# Shaping a minibinder for an OmpR/PhoB-type domain

Let us begin with the surface the binder covered: a helical face rich in arginine and lysine, with a pair of strands and their connecting loop alongside. It belongs to our target, an OmpR/PhoB-type domain-containing protein from Hyphomicrobiales.

The target sequence: MQDETLINGLLAKREELMRENAELRERMAVLANDIEAIDRVLDTCGFKGELDGKTPRQARIVLFYRNELRQYLLAELRKAGRPLTSRELACLVCQCEGKDAKDRRLLSDVTRRVGCALRKMRAGRVVEGERTSAGQVWRLSV

The starting binder, a helical design of 81 residues: GNYEFSEDKYYELLPQFAEIIADELELSEGTEEYYFRRAYNYPSQELFDLLVDFAERSEEEGSLEFYREAFEKFKEILERQ

Co-folded model of the target and the binder:
Amino acid sequence: MQDETLINGLLAKREELMRENAELRERMAVLANDIEAIDRVLDTCGFKGELDGKTPRQARIVLFYRNELRQYLLAELRKAGRPLTSRELACLVCQCEGKDAKDRRLLSDVTRRVGCALRKMRAGRVVEGERTSAGQVWRLSV
Amino acid sequence: GNYEFSEDKYYELLPQFAEIIADELELSEGTEEYYFRRAYNYPSQELFDLLVDFAERSEEEGSLEFYREAFEKFKEILERQ
Repeated sequence: MQDETLINGLLAKREELMRENAELRERMAVLANDIEAIDRVLDTCGFKGELDGKTPRQARIVLFYRNELRQYLLAELRKAGRPLTSRELACLVCQCEGKDAKDRRLLSDVTRRVGCALRKMRAGRVVEGERTSAGQVWRLSV
Repeated sequence: GNYEFSEDKYYELLPQFAEIIADELELSEGTEEYYFRRAYNYPSQELFDLLVDFAERSEEEGSLEFYREAFEKFKEILERQ
């Protein structure tokens, strides 16, 4: 009885912390992108001084934090009219977020996270995957 | 074998490895996040050699046992770091 009450209380607190964590991650992603944009404008204006504090080095993909990735991937697969690899989809995600798809570290991480989302969507029978010589390709389920 | 390390190649091969391993071994999201995020953050020569060897051998030697052995070695390398 008391152990069950404690467990329920811990689960409730965990859920609250998970929600807060997600909100903070979304905020951080937006701020990192804003700081990066400001730095680009400062460079254009000829600012040569030292920037105070840590400038985010790693671009942020807001789609991952707003739970919008699934809908974006489905829309892109529908638009393409052909199967796409996880890497091709990751490039589109980068382009959508205004990020440099030639950034090898960023593209690698985005590709991994896109792949994870696609495997979940396949488990839900929303997409289908097939291994080819070019890698795993994905398309909408019929 | 020892391959000449390339950061560009490392980040090309890592998601390919992760995709096959996660799929074939039916890894949980937690397991994927723990190991592959670490490999993303901490590249090394040993991981690079494993990734290249995996890419060259997976088509011909691709079996559940091969994937399990590759992932076990992958985990061992990460745990030593």

Every structure and outcome here was computed, and none was measured. Each step was made on the best design so far, which I will call the baseline.

## Step 1: D8T

D8, in the binder's first helix, rested against target R104. Replacing it with threonine was predicted to disfavor binding. T8 still touched R104, so the contacts offered little explanation, though a negative charge beside that arginine may have been useful.

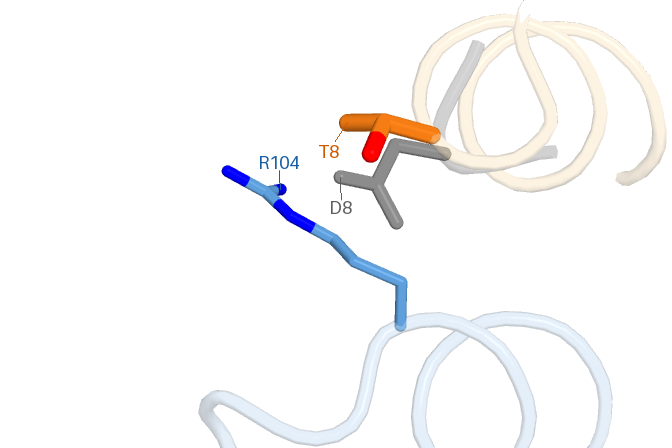
D8T beside target R104, with the old side chain in gray, the new one in orange and target residues in blue. In every panel, a dashed line is a polar contact in that particular model; some don't hold up in repeat predictions, and the text doesn't count them.

## Step 2: F48Y

F48, in the binder's third helix, had no steady contact with the target. Taken alone, the F48Y variant was expected to bind less tightly than the baseline. The tyrosine made no lasting contact either, leaving the loss unexplained by the interface.

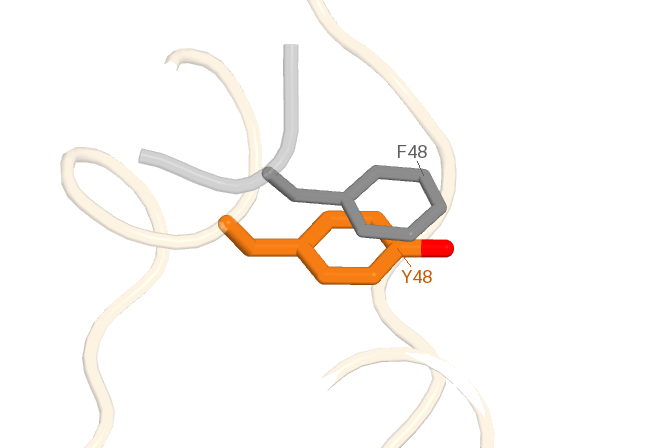
F48Y, with no target residue close enough to draw.

## Step 3: E7R and E33L

Binder E7, in helix 1, had no regular partner on the target, while E33, in helix 2, formed a salt bridge with target R112. The predicted affinity conferred by E7R and E33L trailed far behind the baseline's. The complex could no longer be modelled with confidence. Both substitutions made the binder less negative, plausibly a poor match for this basic surface, but their effects could not be separated.

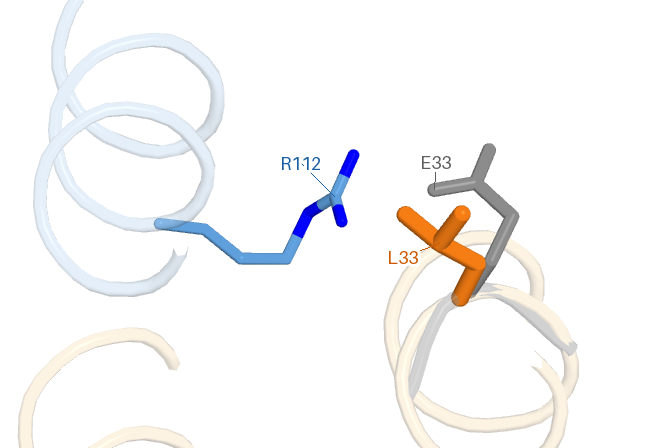
E33L overlaid on the baseline pose, near target R112.

## Step 4: L14V

L14, in binder helix 1, only grazed target S108. Probably, by the prediction, L14V left the binder holding the target less tightly. The valine made no steady contact, and the pose shifted. Being shorter and less suited to a helix, it may have altered how helix 1 sat.

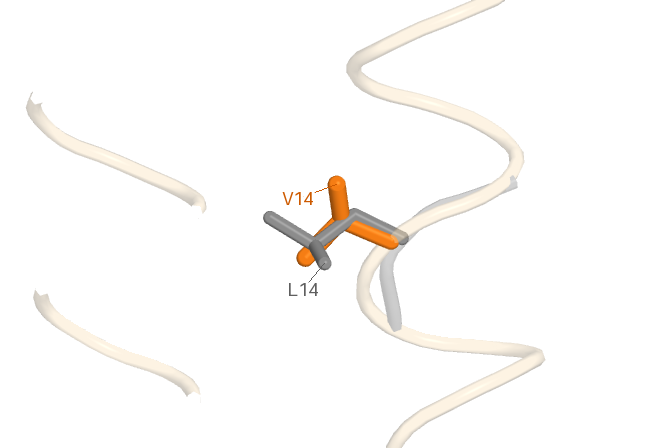
L14V, with the old binder laid onto the new pose and no target residue near enough to draw.

## Step 5: D23Q and E33V

Binder D23, in helix 1, formed a salt bridge with target R122, as E33 did with R112. Together, D23Q and E33V were predicted to disfavor binding strongly. No reliable placement emerged. Losing two acidic partners for arginine was a likely cause, though this step could not apportion the damage.

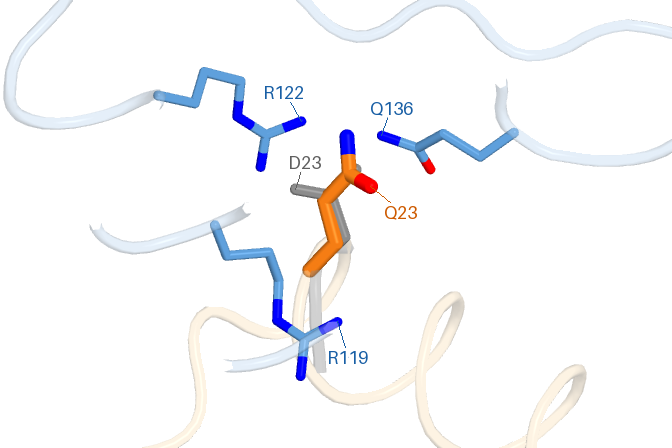
D23Q overlaid on the baseline pose, among target R119, R122 and Q136.

## Step 6: Y11W and E29R

Y11, in binder helix 1, packed against and hydrogen-bonded to target R105 and S108. E29, in helix 2, touched target C116 and paired with K120. The variant carrying Y11W and E29R was expected to bind far less tightly than the baseline, and its position on the target was uncertain. Tryptophan lacks tyrosine's hydroxyl, and arginine would repel K120, so either could have contributed.

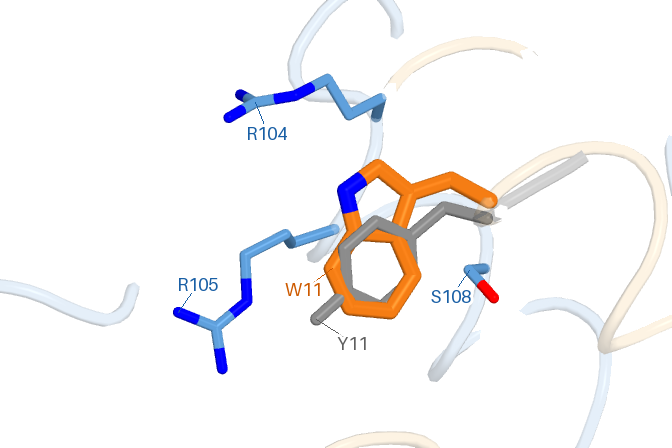
Y11W overlaid on the baseline pose, beside target R104, R105 and S108.

## Step 7: E29Y

Next, binder E29, the partner of target C116 and K120, became tyrosine with nothing else changed. The computed affinity fell far below the baseline's, and the model found no convincing pose. Neither tyrosine nor the earlier arginine could form a salt bridge with K120, which suggested that the acid mattered.

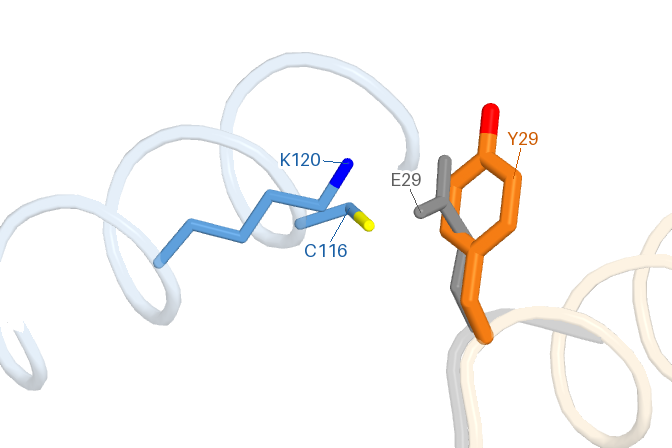
E29Y overlaid on the baseline pose, near target C116 and K120.

## Step 8: Y11K and Y40H

Two binder tyrosines met target R105. Y11 also contacted S108, while Y40, in helix 2, hydrogen-bonded to the R105 backbone and leaned on D109. Y11K and Y40H left the binder with a much weaker predicted hold and no trustworthy pose. Lysine brought positive charge toward an arginine, and histidine offered a smaller, more polar ring; either might have disrupted the packing.

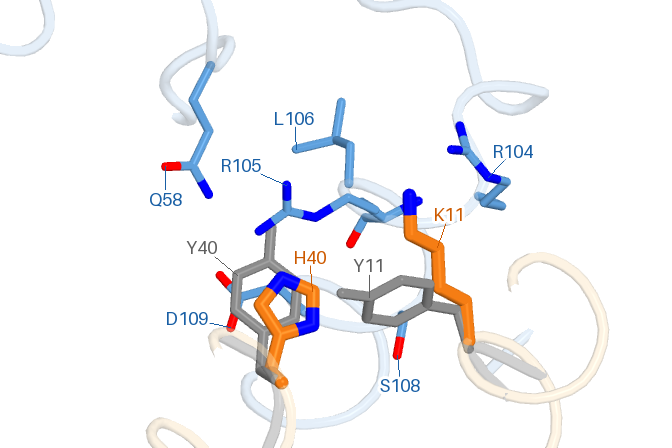
Y11K and Y40H overlaid on the baseline pose, around target R104, R105, S108 and D109.

## Step 9: E19D

E19, in binder helix 1, hydrogen-bonded to target S86 and lay against Q136. Shortening it to aspartate disfavored binding in the prediction. D19 gave up both contacts and formed a salt bridge with target R119. The charge was unchanged, so glutamate's longer reach apparently counted.

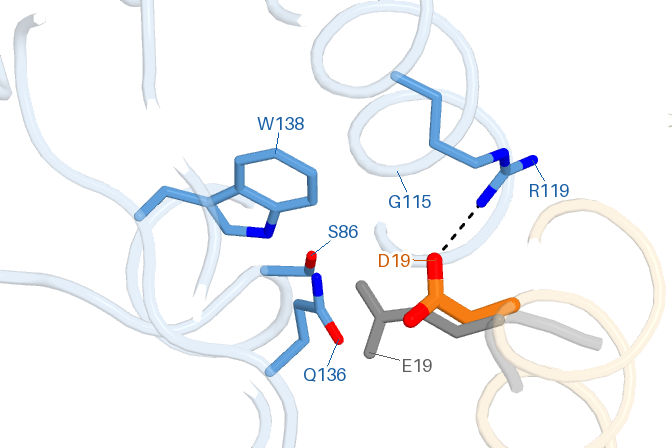
E19D among target S86, R119, Q136 and W138.

## Step 10: D23Q

We then returned to binder D23 and its salt bridge with target R122. Taken alone, the D23Q variant was predicted to bind far less tightly than the baseline, with no dependable pose. Glutamine can hydrogen-bond but is uncharged, so the lost ion pair was the likely cause. This substitution could have accounted for step 5 without E33V.

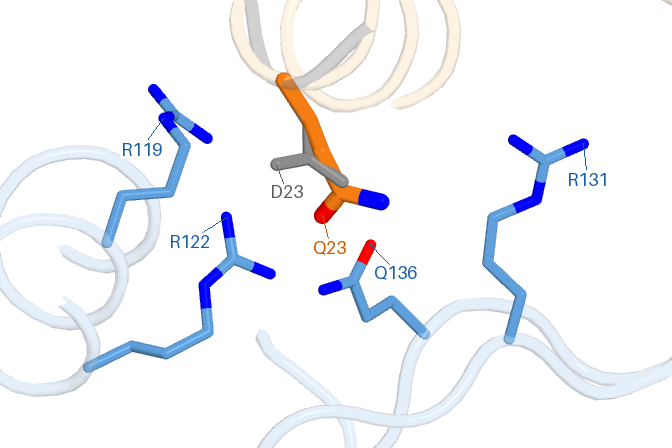
D23Q overlaid on the baseline pose, near target R119, R122 and R131.

## Step 11: E19K

Binder E19, which reached target S86 and Q136, now became lysine. The predicted affinity trailed the baseline's by a wide margin, and the binder could not be placed confidently. A positive charge near target R119 was probably unwelcome. Read alongside step 9, this suggested that both charge and length mattered here.

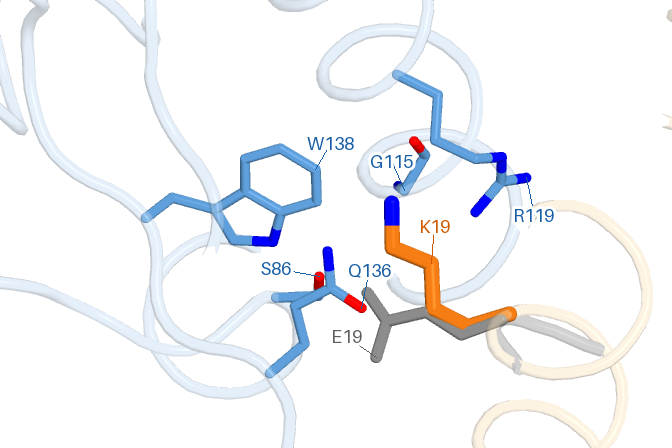
E19K overlaid on the baseline pose, among target S86, R119, Q136 and W138.

## Step 12: R37D and E59I

R37, in binder helix 2, sat close to the like charges of target R112 and R113. E59, in helix 3, had no consistent target contact. R37D and E59I left the binder with a tighter predicted hold, and both entered the baseline.

D37 formed a salt bridge with R112, and binder E32 took over from E33 in pairing with that arginine. Binder D23 replaced A22 against target R119, while I59 made no steady contact. Turning repulsion into attraction was a plausible explanation, but neither substitution was tested alone.

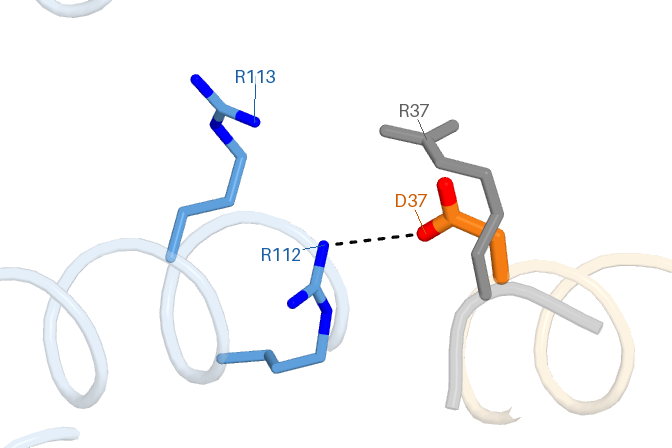
R37D beside target R112 and R113.

## Step 13: F36Y and Y40F

In binder helix 2, F36 lay against target R112, and Y40 by now packed only on D109. The combination of F36Y and Y40F was predicted to favor binding, and both were carried forward.

Y36 packed against D109 and R112 and hydrogen-bonded to S108 and D109, including their backbones. F40 spread across R105, S108 and D109. Binder E7 gained a salt bridge with target R104, and E12 touched R87, while the D37 bridge and Y11's backbone bond to S108 disappeared. The hydroxyl may have been better placed at 36 than at 40, though the credit belonged to the pair.

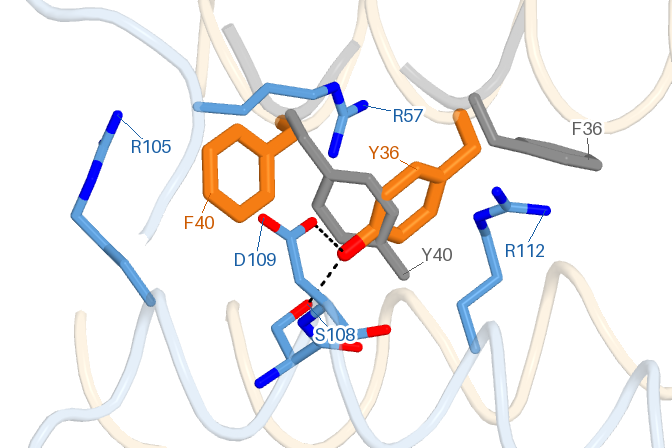
F36Y and Y40F against target R105, S108, D109 and R112.

## Step 14: P15E and E33R

P15, in binder helix 1, nestled against target S108, T111 and R112, and E33 packed on R112. The variant with P15E and E33R was expected to bind far less tightly than the baseline.

E15 kept T111 and gained a salt bridge with target R87, but left S108 and R112. R33 lay against the like-charged R112, and binder Y11 lost contacts with R105 and S108. Repulsion or the loss of proline's compact fit could each have outweighed the new bridge.

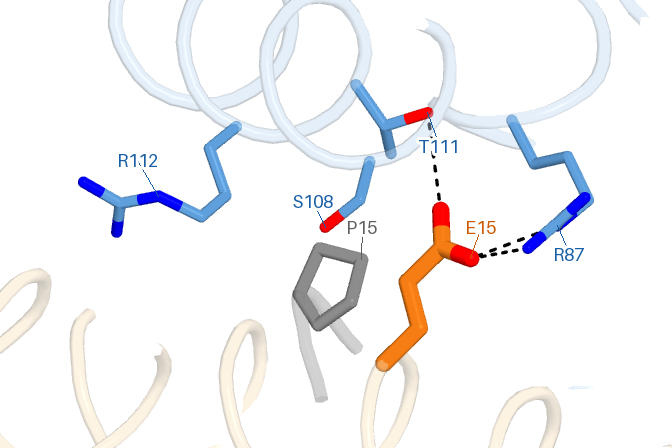
P15E among target R87, S108, T111 and R112.

## Step 15: E33F and F40W

Binder E33 rested on target R112, and F40 covered R105, S108 and D109. With E33F and F40W, the computed affinity dropped far below the baseline's.

F33 touched R112 and C116, while W40 traded D109 for R104. Binder D37 paired with R105, but E7 lost R104 and Y11 lost its hydrogen bond to R105. The larger ring at 40 may have crowded its neighbors, or the missing acid at 33 may have been responsible.

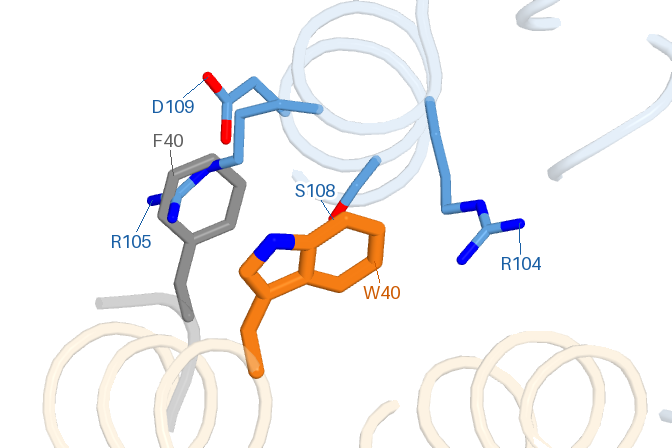
F40W against target R104, R105, S108 and D109.

## Step 16: S58Y

S58, in binder helix 3, just brushed R131 on a target strand. S58Y was predicted to leave the binder holding more tightly, and it was kept.

Y58 packed against R131 and hydrogen-bonded to the backbone of T132 and G135 in the adjoining loop. Its long ring and terminal hydroxyl apparently spanned a gap that serine could not. That seemed to outweigh losing binder E7's salt bridge with R104 and binder Y67's hydrogen bond to R131.

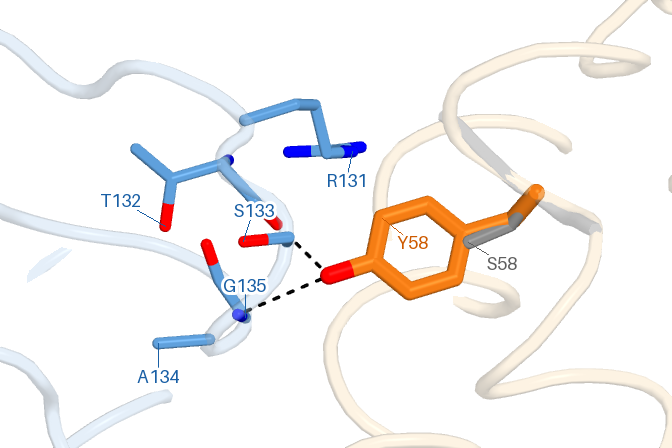
S58Y beside target R131 and the loop from T132 to G135.

## What this target wants

The best design carried F36Y, R37D, Y40F, S58Y and E59I. It was predicted to bind far better than the start, with a confidently modelled interface.

Its sequence: GNYEFSEDKYYELLPQFAEIIADELELSEGTEEYYYDRAFNYPSQELFDLLVDFAERYIEEGSLEFYREAFEKFKEILERQ

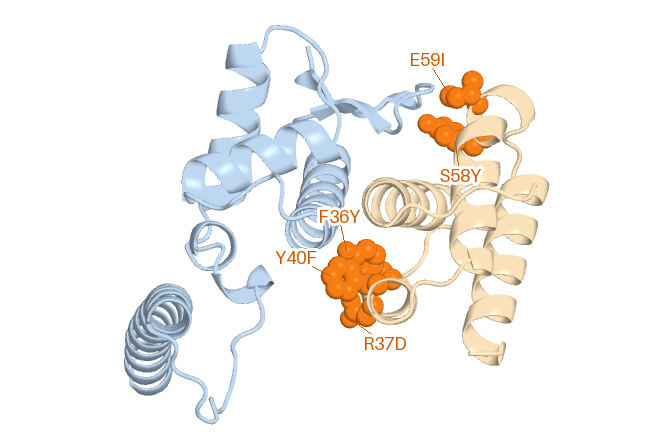
The final complex, with the target pale blue, the binder pale orange and side chains that differ from the start as orange spheres.

The predictions favored acids facing the target's basic residues: binder D23 against R122 and R131, and E29 against K120, with further salt bridges from E24 to R131 and E32 to R119. Binder position 19 preferred glutamate, long enough to reach target S86 and W138.

They also favored a cluster of binder rings, Y11, Y36 and F40, over target R105, S108, D109 and R112, with compact P15 nearby. On the target's strand and loop, a tyrosine at binder position 58 supplied packing and backbone hydrogen bonds, and I59 ended up packed beside it.

They argued against adding positive charge opposite this face, removing the acids at binder positions 23 and 29, and the shorter side chains tried at 14 and 19. Every replacement of binder Y11 or E33 also fared poorly, though always alongside another substitution, so those positions call for caution rather than a firm rule.